Mutating a Nanobody Against a Thiothrix Response Regulator

The target is a response regulator from Thiothrix, or possibly one domain of it: MAKILVVDDDKLTRMMLNDALSEAGHQVIEADDGKKVATLLKQHFPHILITDIIMPDQEGIETILQMKREHPALPIIAISGHYNYLKMAETFGASAIMLKPIDEAQLLKNIDELLASL
The binder is a nanobody, which starts as: EVQLVESGGGLVRAGGSLRLSCAASLRPSSDTEEAFGWFRQDPGKEREFVAAINWSNGRTSYPDSVKGRFTISKDNARNAVYLQMNNLKPEDTAVYYCAVFSYHIRTYKIQEYWGQGTQVTVSS

Predicted structure:
């Protein structure tokens, strides 16, 4: 049971992630824009950030860089349909990466592993 | 505008080692973050990620297929990255490409630059 912030500009992806995470007993906070992340962190204190890294304006990479500077202990799961960009996101500080379409079992496993190391 | 030149490829027997080099014309600034990567490609297949390194802090990433055998490193003074490949296998045969992904903080853009590639051939 954790509080998870999900950032993705694609509404269907956010709904699918919310449904999977909520069914597993997690509380989900959604954002459609990486610019909202800092405010939502202060309001809700989530345990994990899940963010799409490649959006039309590329705010996901800035979000990862900002969070690693300001909240170095916050685990970040980066998601994307672009494998090469995911591997770069790891070098910028993502704690785990997942290629779309998201495998729900693997997502929950990654979350469990990240929570265990907090 | 970044130019990348790979070198160090060649023919080697299985179990052997090679070291690839990538010289870059990159001039990092406070407005950018960079990661360098090595990718490889067989004819008719998609490029496969091999290794990446964050230019400023040295954080690395590898796929499981090369973890423990390949090591990426950097030399900021020479604007170069290296790929040390140990215990090479025939399936490592490919053209190896150096790439840089440059993220500009203010514009939120990622710029990709690719080298022309260097051939690595691992014989049985």

Response regulators are bacterial signaling proteins, typically switched by phosphorylation of an aspartate. The structures and binding effects described here are all computed; nothing has been measured. Residues are numbered sequentially along each chain as shown, so the nanobody numbers do not follow an antibody numbering scheme.

The site on the target has two parts. One is a helix carrying Ile61, Glu62, Leu65, Gln66 and Arg69, with Gln58 in the loop just before it. The other runs from Tyr83 through Asn84, Lys87, Met88, Glu90, Thr91 and Phe92 to Gly93 and Ala94. Ile61, Leu65, Met88 and Phe92 offer greasy surface, while charged and polar groups lie among them. In the starting model, the binder's Glu33 and Ala35 (CDR1) rest against target Phe92, and Glu33 also meets Leu65. From CDR2, the side chains of Asn54 and Arg59 hydrogen-bond to the target's backbone, at Thr91 and at Glu90 and Ala94 respectively. From CDR3, Phe101 meets Met88, Tyr103 meets Ile61, Glu62 and Leu65, and Ile110 lies against Gln58.

What happens when two neighbors in CDR3 change together, His104 to Ser and Ile105 to Phe? The design is a better predicted binder than the starting sequence, and becomes the parent sequence. Residue 104 has no lasting contact with the target before or after. At 105, isoleucine only grazes target Glu62, whereas phenylalanine lies against Arg69. A broad aromatic ring can cover an arginine side chain well, which may account for the gain, although the two mutations are not separated here.

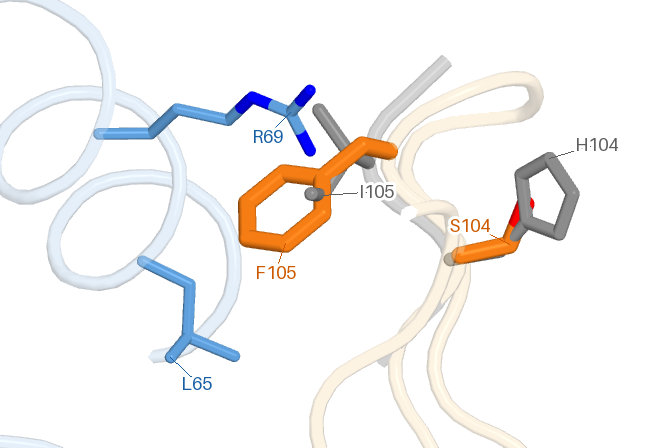
His104 to Ser and Ile105 to Phe in the binder, with the old binder laid onto the new pose; old side chains are gray, new ones orange, and target residues Leu65 and Arg69 blue. Throughout, dashed lines are the polar contacts of just the one model drawn; the description keeps to bonds found in a majority of the models.

Does Tyr103, in the middle of CDR3, need its hydroxyl group? Tyr103 to Phe tests this by removing it and keeping the ring. The design is computed to be about as favorable as the parent sequence, which stays in place. Both side chains rest against target Glu62 and Leu65. The ring probably supplies most of what this position contributes, with the hydroxyl adding little.

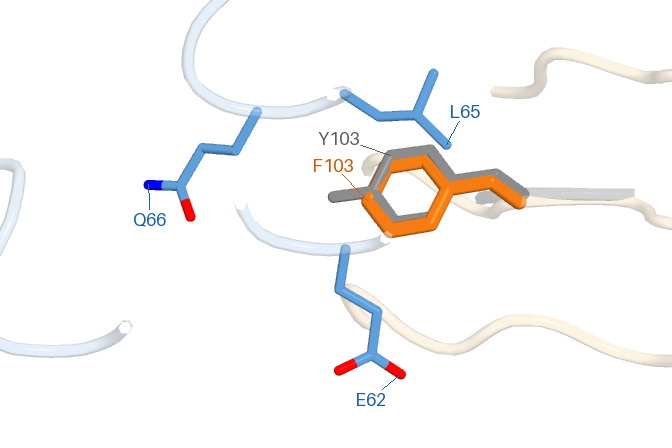
Tyr103 to Phe in the binder, near target residues Glu62, Leu65 and Gln66.

Can a large aromatic residue replace a small polar one in CDR2, with Asn54 to Tyr? This design is expected to reduce affinity severely, so the parent sequence is kept. In the parent sequence, the Asn54 side chain hydrogen-bonds to the backbone of target Thr91. With tyrosine, the model finds no reliable placement for the residue. Tyrosine is much bulkier than asparagine, and the space beside Thr91 may not admit it.

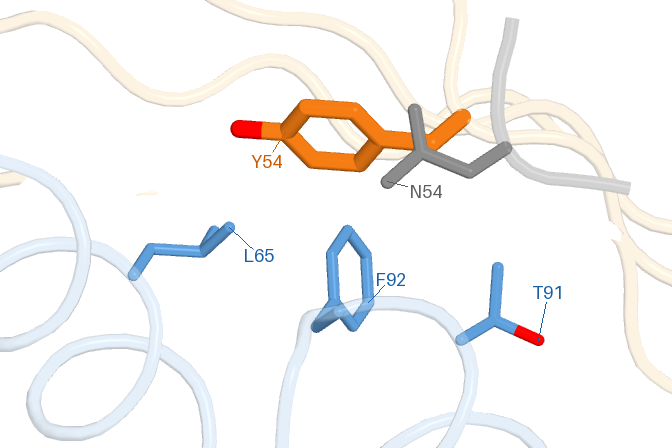
Asn54 to Tyr in the binder, near target residues Leu65, Thr91 and Phe92.

What if Tyr103 to Phe is combined with a second CDR3 mutation, Tyr108 to Ser? The pair ranks level with the parent sequence in the predictions, and is not carried forward. Phe103 keeps the contacts with target Glu62 and Leu65. At 108, tyrosine makes only slight contact with Glu62, while serine forms a hydrogen bond to Gln66. Since Tyr103 to Phe alone is also neutral, the serine appears to bring no clear gain or loss: one hydrogen bond to a polar side chain may do little more than replace contacts with water.

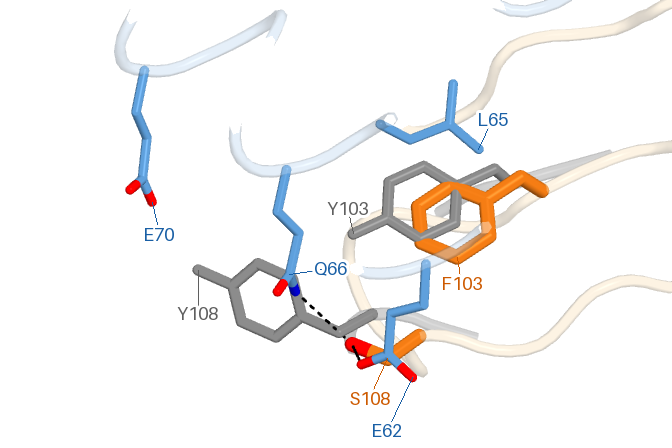
Tyr103 to Phe and Tyr108 to Ser in the binder, near target residues Glu62, Leu65, Gln66 and Glu70.

How does the binder respond to Ser30 to Pro in CDR1 together with Ile110 to Val in CDR3? The design is a poorer predicted binder, and the parent sequence stands. Ser30 has a marginal contact with target Arg69 that proline lacks. Ile110 lies against Ile61; Val110 does too, and adds contact with Gln58, including a hydrogen bond from its own backbone. On paper the valine gains contacts, so they do not explain the drop, and nothing here shows which mutation is responsible.

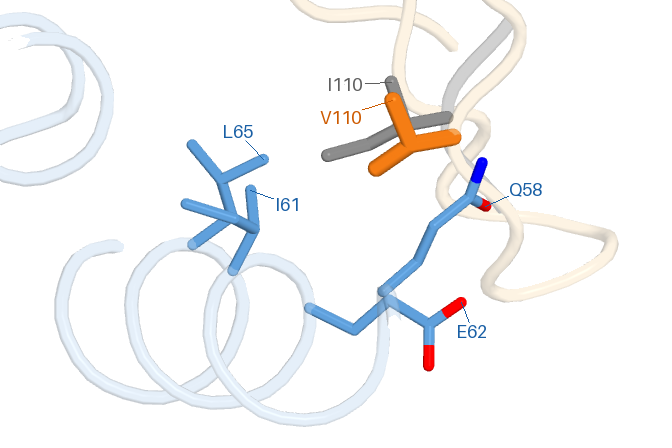
Ile110 to Val in the binder, from the design that also carries Ser30 to Pro, near target residues Gln58, Ile61, Glu62 and Leu65.

Can the charge at position 33 in CDR1 be reversed, with Glu33 to Arg, while Tyr103 becomes Phe? The design ranks far worse in the predictions and is set aside. In the parent sequence, Glu33 sits against target Leu65 and Phe92, and Tyr103 against Glu62 and Leu65. In the new model neither replaced residue is placed reliably. Tyr103 to Phe alone is neutral, so suspicion falls on the arginine, which is longer than glutamate and opposite in charge, and may not fit where glutamate does.

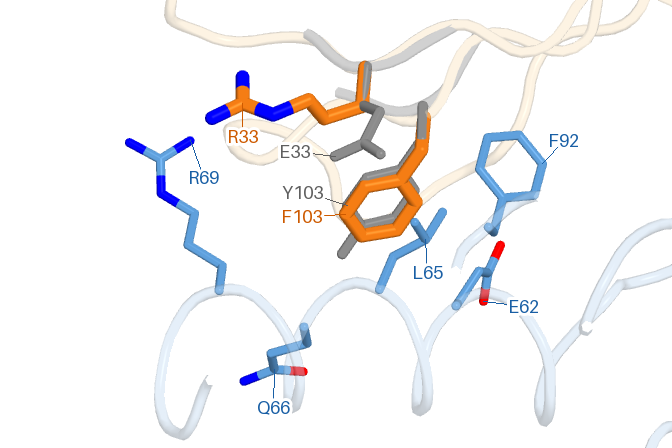
Glu33 to Arg and Tyr103 to Phe in the binder, with the variant laid onto the earlier design's pose, near target residues Glu62, Leu65, Gln66, Arg69 and Phe92.

Will a different ring serve at position 103, with Tyr103 to His? This design is computed to be much less favorable, and the parent sequence remains. Histidine still touches target Leu65 but loses Glu62. Elsewhere, the binder's Arg59 no longer rests against Thr91. Histidine's ring is smaller and more polar than that of tyrosine or phenylalanine, so it probably covers this patch less well.

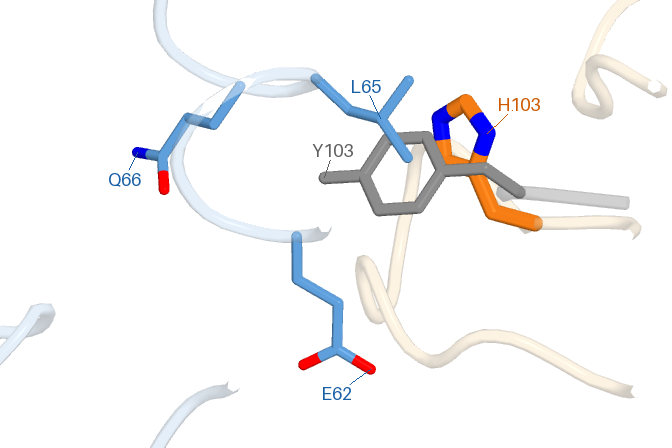
Tyr103 to His in the binder, near target residues Glu62, Leu65 and Gln66.

What follows from removing a charge in CDR1, with Glu34 to Val, alongside Tyr103 to Phe? The design is expected to enhance affinity and becomes the new parent sequence, carrying Val34 and Phe103. Residue 34 only brushes target Phe92 in either form, and Phe103 holds the same contacts as Tyr103. Ile110 now makes a backbone hydrogen bond to Glu62 and rests on Phe92. Arg59 loses its contact with Thr91 here as well, so that loss need not be harmful. Because Tyr103 to Phe alone changes nothing clear, the gain seems to come with valine, perhaps because an uncharged side chain is more at ease near Phe92.

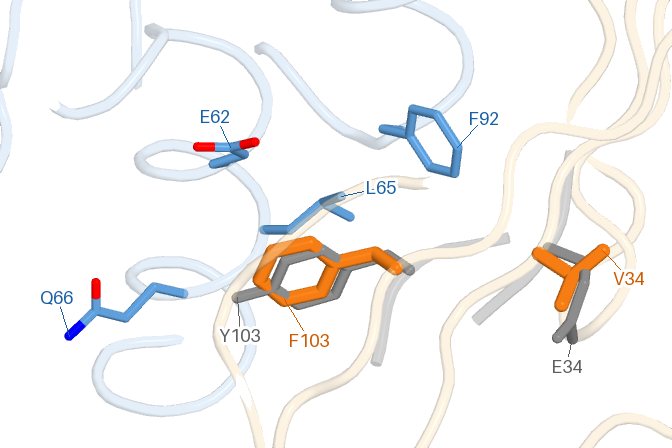
Glu34 to Val and Tyr103 to Phe in the binder, near target residues Glu62, Leu65, Gln66 and Phe92.

With Val34 and Phe103 in place, what does Ile110 to Val do by itself? It ranks worse than the parent sequence, which is retained. Ile110 has its backbone hydrogen bond to target Glu62 and rests on Glu62 and Phe92. Valine shifts to Gln58, with both its backbone hydrogen bond and its side-chain contact there. Valine is one carbon shorter than isoleucine, which may leave it with too little reach. The earlier design with this mutation was also predicted to be poorer, though it carried Ser30 to Pro as well.

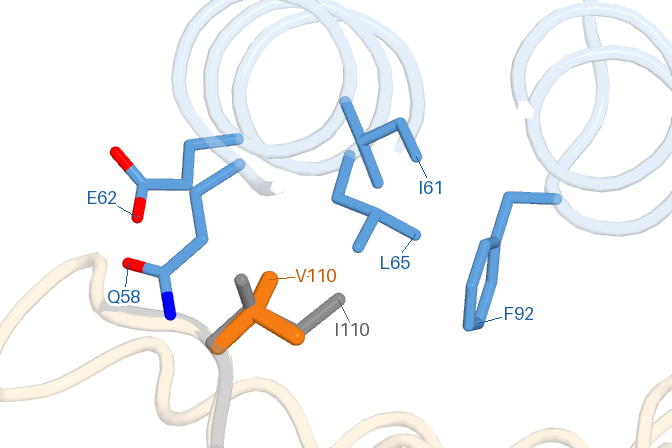
Ile110 to Val in the binder, near target residues Gln58, Ile61, Glu62, Leu65 and Phe92.

Can the binder tolerate Ile53 to Gln in CDR2 and Phe101 to Val in CDR3 together? The design is a much poorer predicted binder, and the parent sequence is unchanged. Ile53 has only slight contact with target Thr91, while Phe101 rests against Met88 and Phe92. Neither replacement is placed with confidence. Losing a large aromatic side chain from a greasy patch is a likely cause, but the pair is not separated, so the glutamine may share the blame.

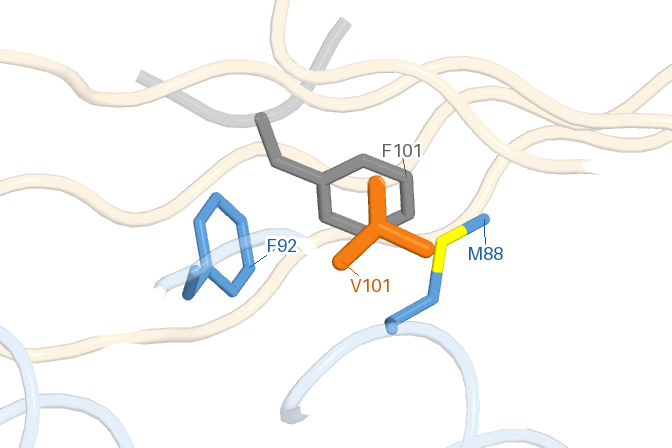
Phe101 to Val in the binder, from the design that also carries Ile53 to Gln, near target residues Met88 and Phe92.

What if position 34 gains a ring and position 103 loses one, through Val34 to Tyr and Phe103 to Ile? This design is expected to reduce affinity greatly, and it is not adopted. Val34 only skims target Phe92, and Phe103 covers Glu62 and Leu65; the model places neither new residue reliably. Tyrosine may be too bulky at 34, or isoleucine too narrow at 103, and this design cannot say which matters more.

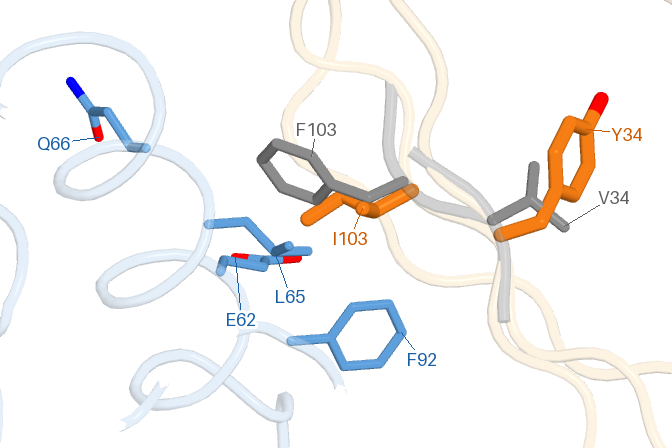
Val34 to Tyr and Phe103 to Ile in the binder, near target residues Glu62, Leu65, Gln66 and Phe92.

Does the shape of the greasy side chain at position 110 matter, with Ile110 to Leu? The design is computed to be more favorable, and Leu110 joins the parent sequence. The backbone hydrogen bond to target Glu62 persists, as does contact with that residue. Leucine gives up isoleucine's contact with Phe92 but rests on Gln58 and Ile61. The two side chains are equal in size and differ in branching, so leucine's shape may simply suit this patch better.

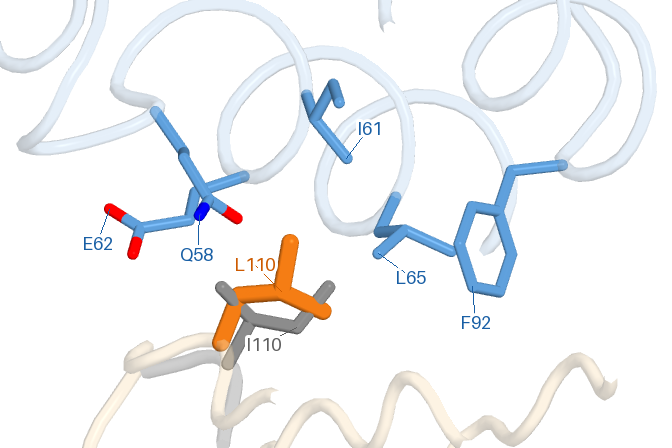
Ile110 to Leu in the binder, near target residues Gln58, Ile61, Glu62, Leu65 and Phe92.

Are the side chains of Thr60 in CDR2 and Tyr108 in CDR3 needed, if they become Ala and Gly? The design ranks about equal to the parent sequence, which is kept. Residue 60 has no steady contact with the target in either form. Tyr108 rests on target Gln66, while glycine has only a faint contact with Glu62. The tyrosine's contact with a polar, probably water-exposed residue may be worth little.

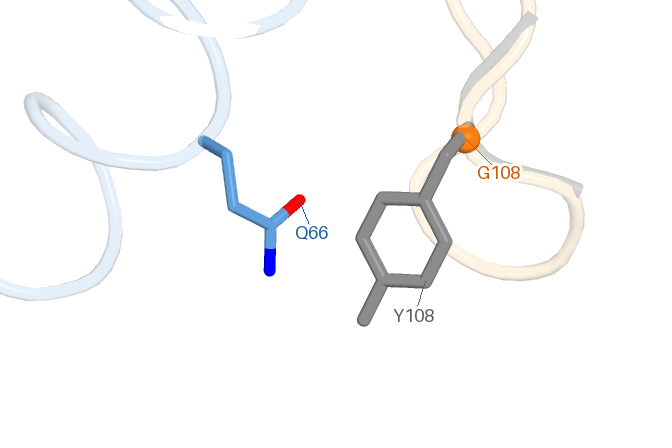
Tyr108 to Gly in the binder, from the design that also carries Thr60 to Ala, near target residue Gln66.

Does Ser29 to Thr in CDR1 alter the picture when paired with Tyr108 to Gly? This pair too is predicted to bind about as well as the parent sequence, and is not carried forward. Residue 29 makes no steady contact before or after, and position 108 again exchanges its place on target Gln66 for a trace of contact with Glu62. Nothing in these contacts points to a clear benefit or cost.

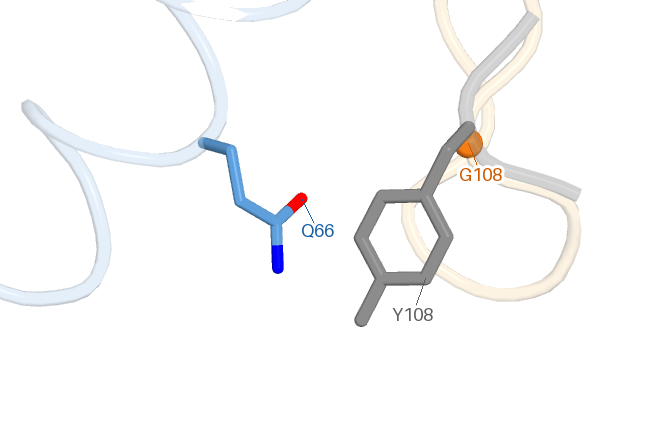
Tyr108 to Gly in the binder, from the design that also carries Ser29 to Thr, near target residue Gln66.

What does Asn57 to Ser do in CDR2? Its predicted affinity is essentially that of the parent sequence, which stays. Neither side chain has a steady contact with the target, so a small effect is unsurprising.

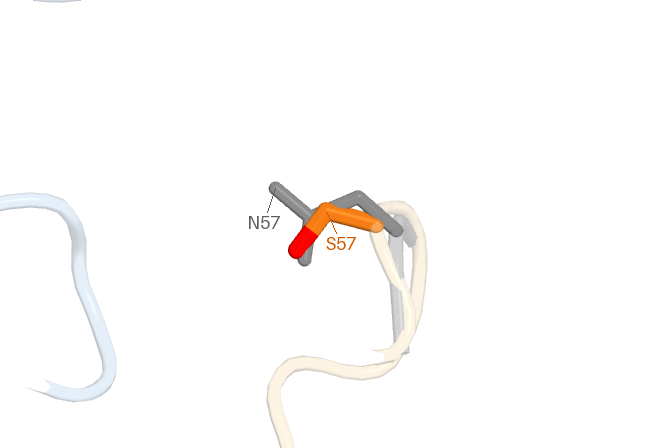
Asn57 to Ser in the binder, with no target residue close enough to be drawn.

And Tyr108 to Gly with no companion? It is computed to be neither clearly better nor clearly worse, so the parent sequence keeps Tyr108. The contact with target Gln66 goes, leaving glycine a slight touch on Glu62, but the binder's Phe105 now reaches Gln66. That may partly make up for the missing ring.

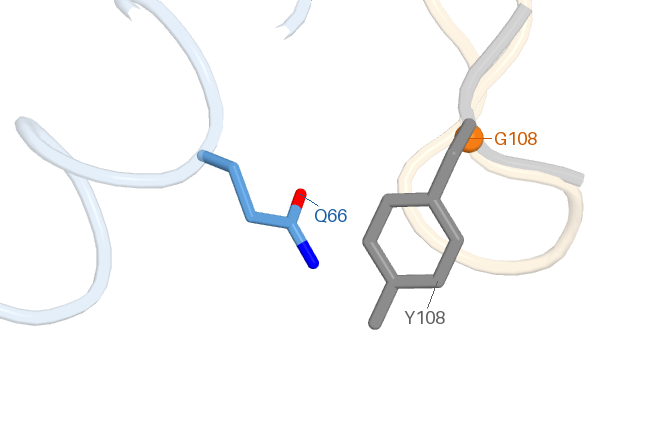
Tyr108 to Gly in the binder, near target residue Gln66.

The best design overall is therefore the parent sequence that gained Leu110. It differs from the start by Glu34 to Val, Tyr103 to Phe, His104 to Ser, Ile105 to Phe and Ile110 to Leu, and is a far better predicted binder, with a confidently modeled interface: EVQLVESGGGLVRAGGSLRLSCAASLRPSSDTEVAFGWFRQDPGKEREFVAAINWSNGRTSYPDSVKGRFTISKDNARNAVYLQMNNLKPEDTAVYYCAVFSFSFRTYKLQEYWGQGTQVTVSS

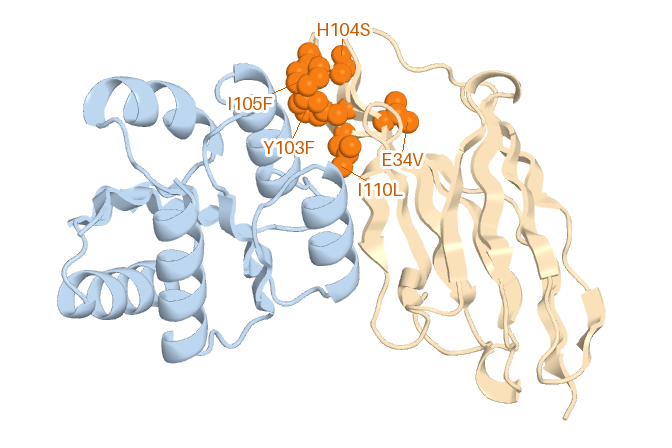
The whole final complex, with the target pale blue, the binder pale orange, and the side chains that differ from the start shown as orange spheres.

What does this target want from a binder? Along the helix from Ile61 to Arg69, the predictions favor greasy and aromatic side chains from CDR3. Position 103 needs a large ring over Glu62 and Leu65: phenylalanine and tyrosine serve equally, histidine does badly, and isoleucine fails in a pair that leaves its own share uncertain. Position 110 favors leucine over isoleucine, and isoleucine over valine. Phenylalanine at 105, against Arg69, came in with a favorable pair. Position 108 is permissive, since glycine costs nothing clear and serine appears equally neutral.

Around Met88 and Phe92, Phe101 looks worth keeping, though its replacement was tested only alongside another mutation. Position 34 favors a small, uncharged side chain such as valine over glutamate; tyrosine there is doubtful. Glu33 is best left alone, as arginine probably disrupts it. Near Thr91, position 54 calls for a compact polar side chain that can hydrogen-bond to the target's backbone, as asparagine does, and not a bulky ring. Arg59 and Ser61 also hydrogen-bond to this stretch in the final model, but were never varied, so their importance is only inferred. Changes at positions with no steady contact, such as 57, are expected to matter little.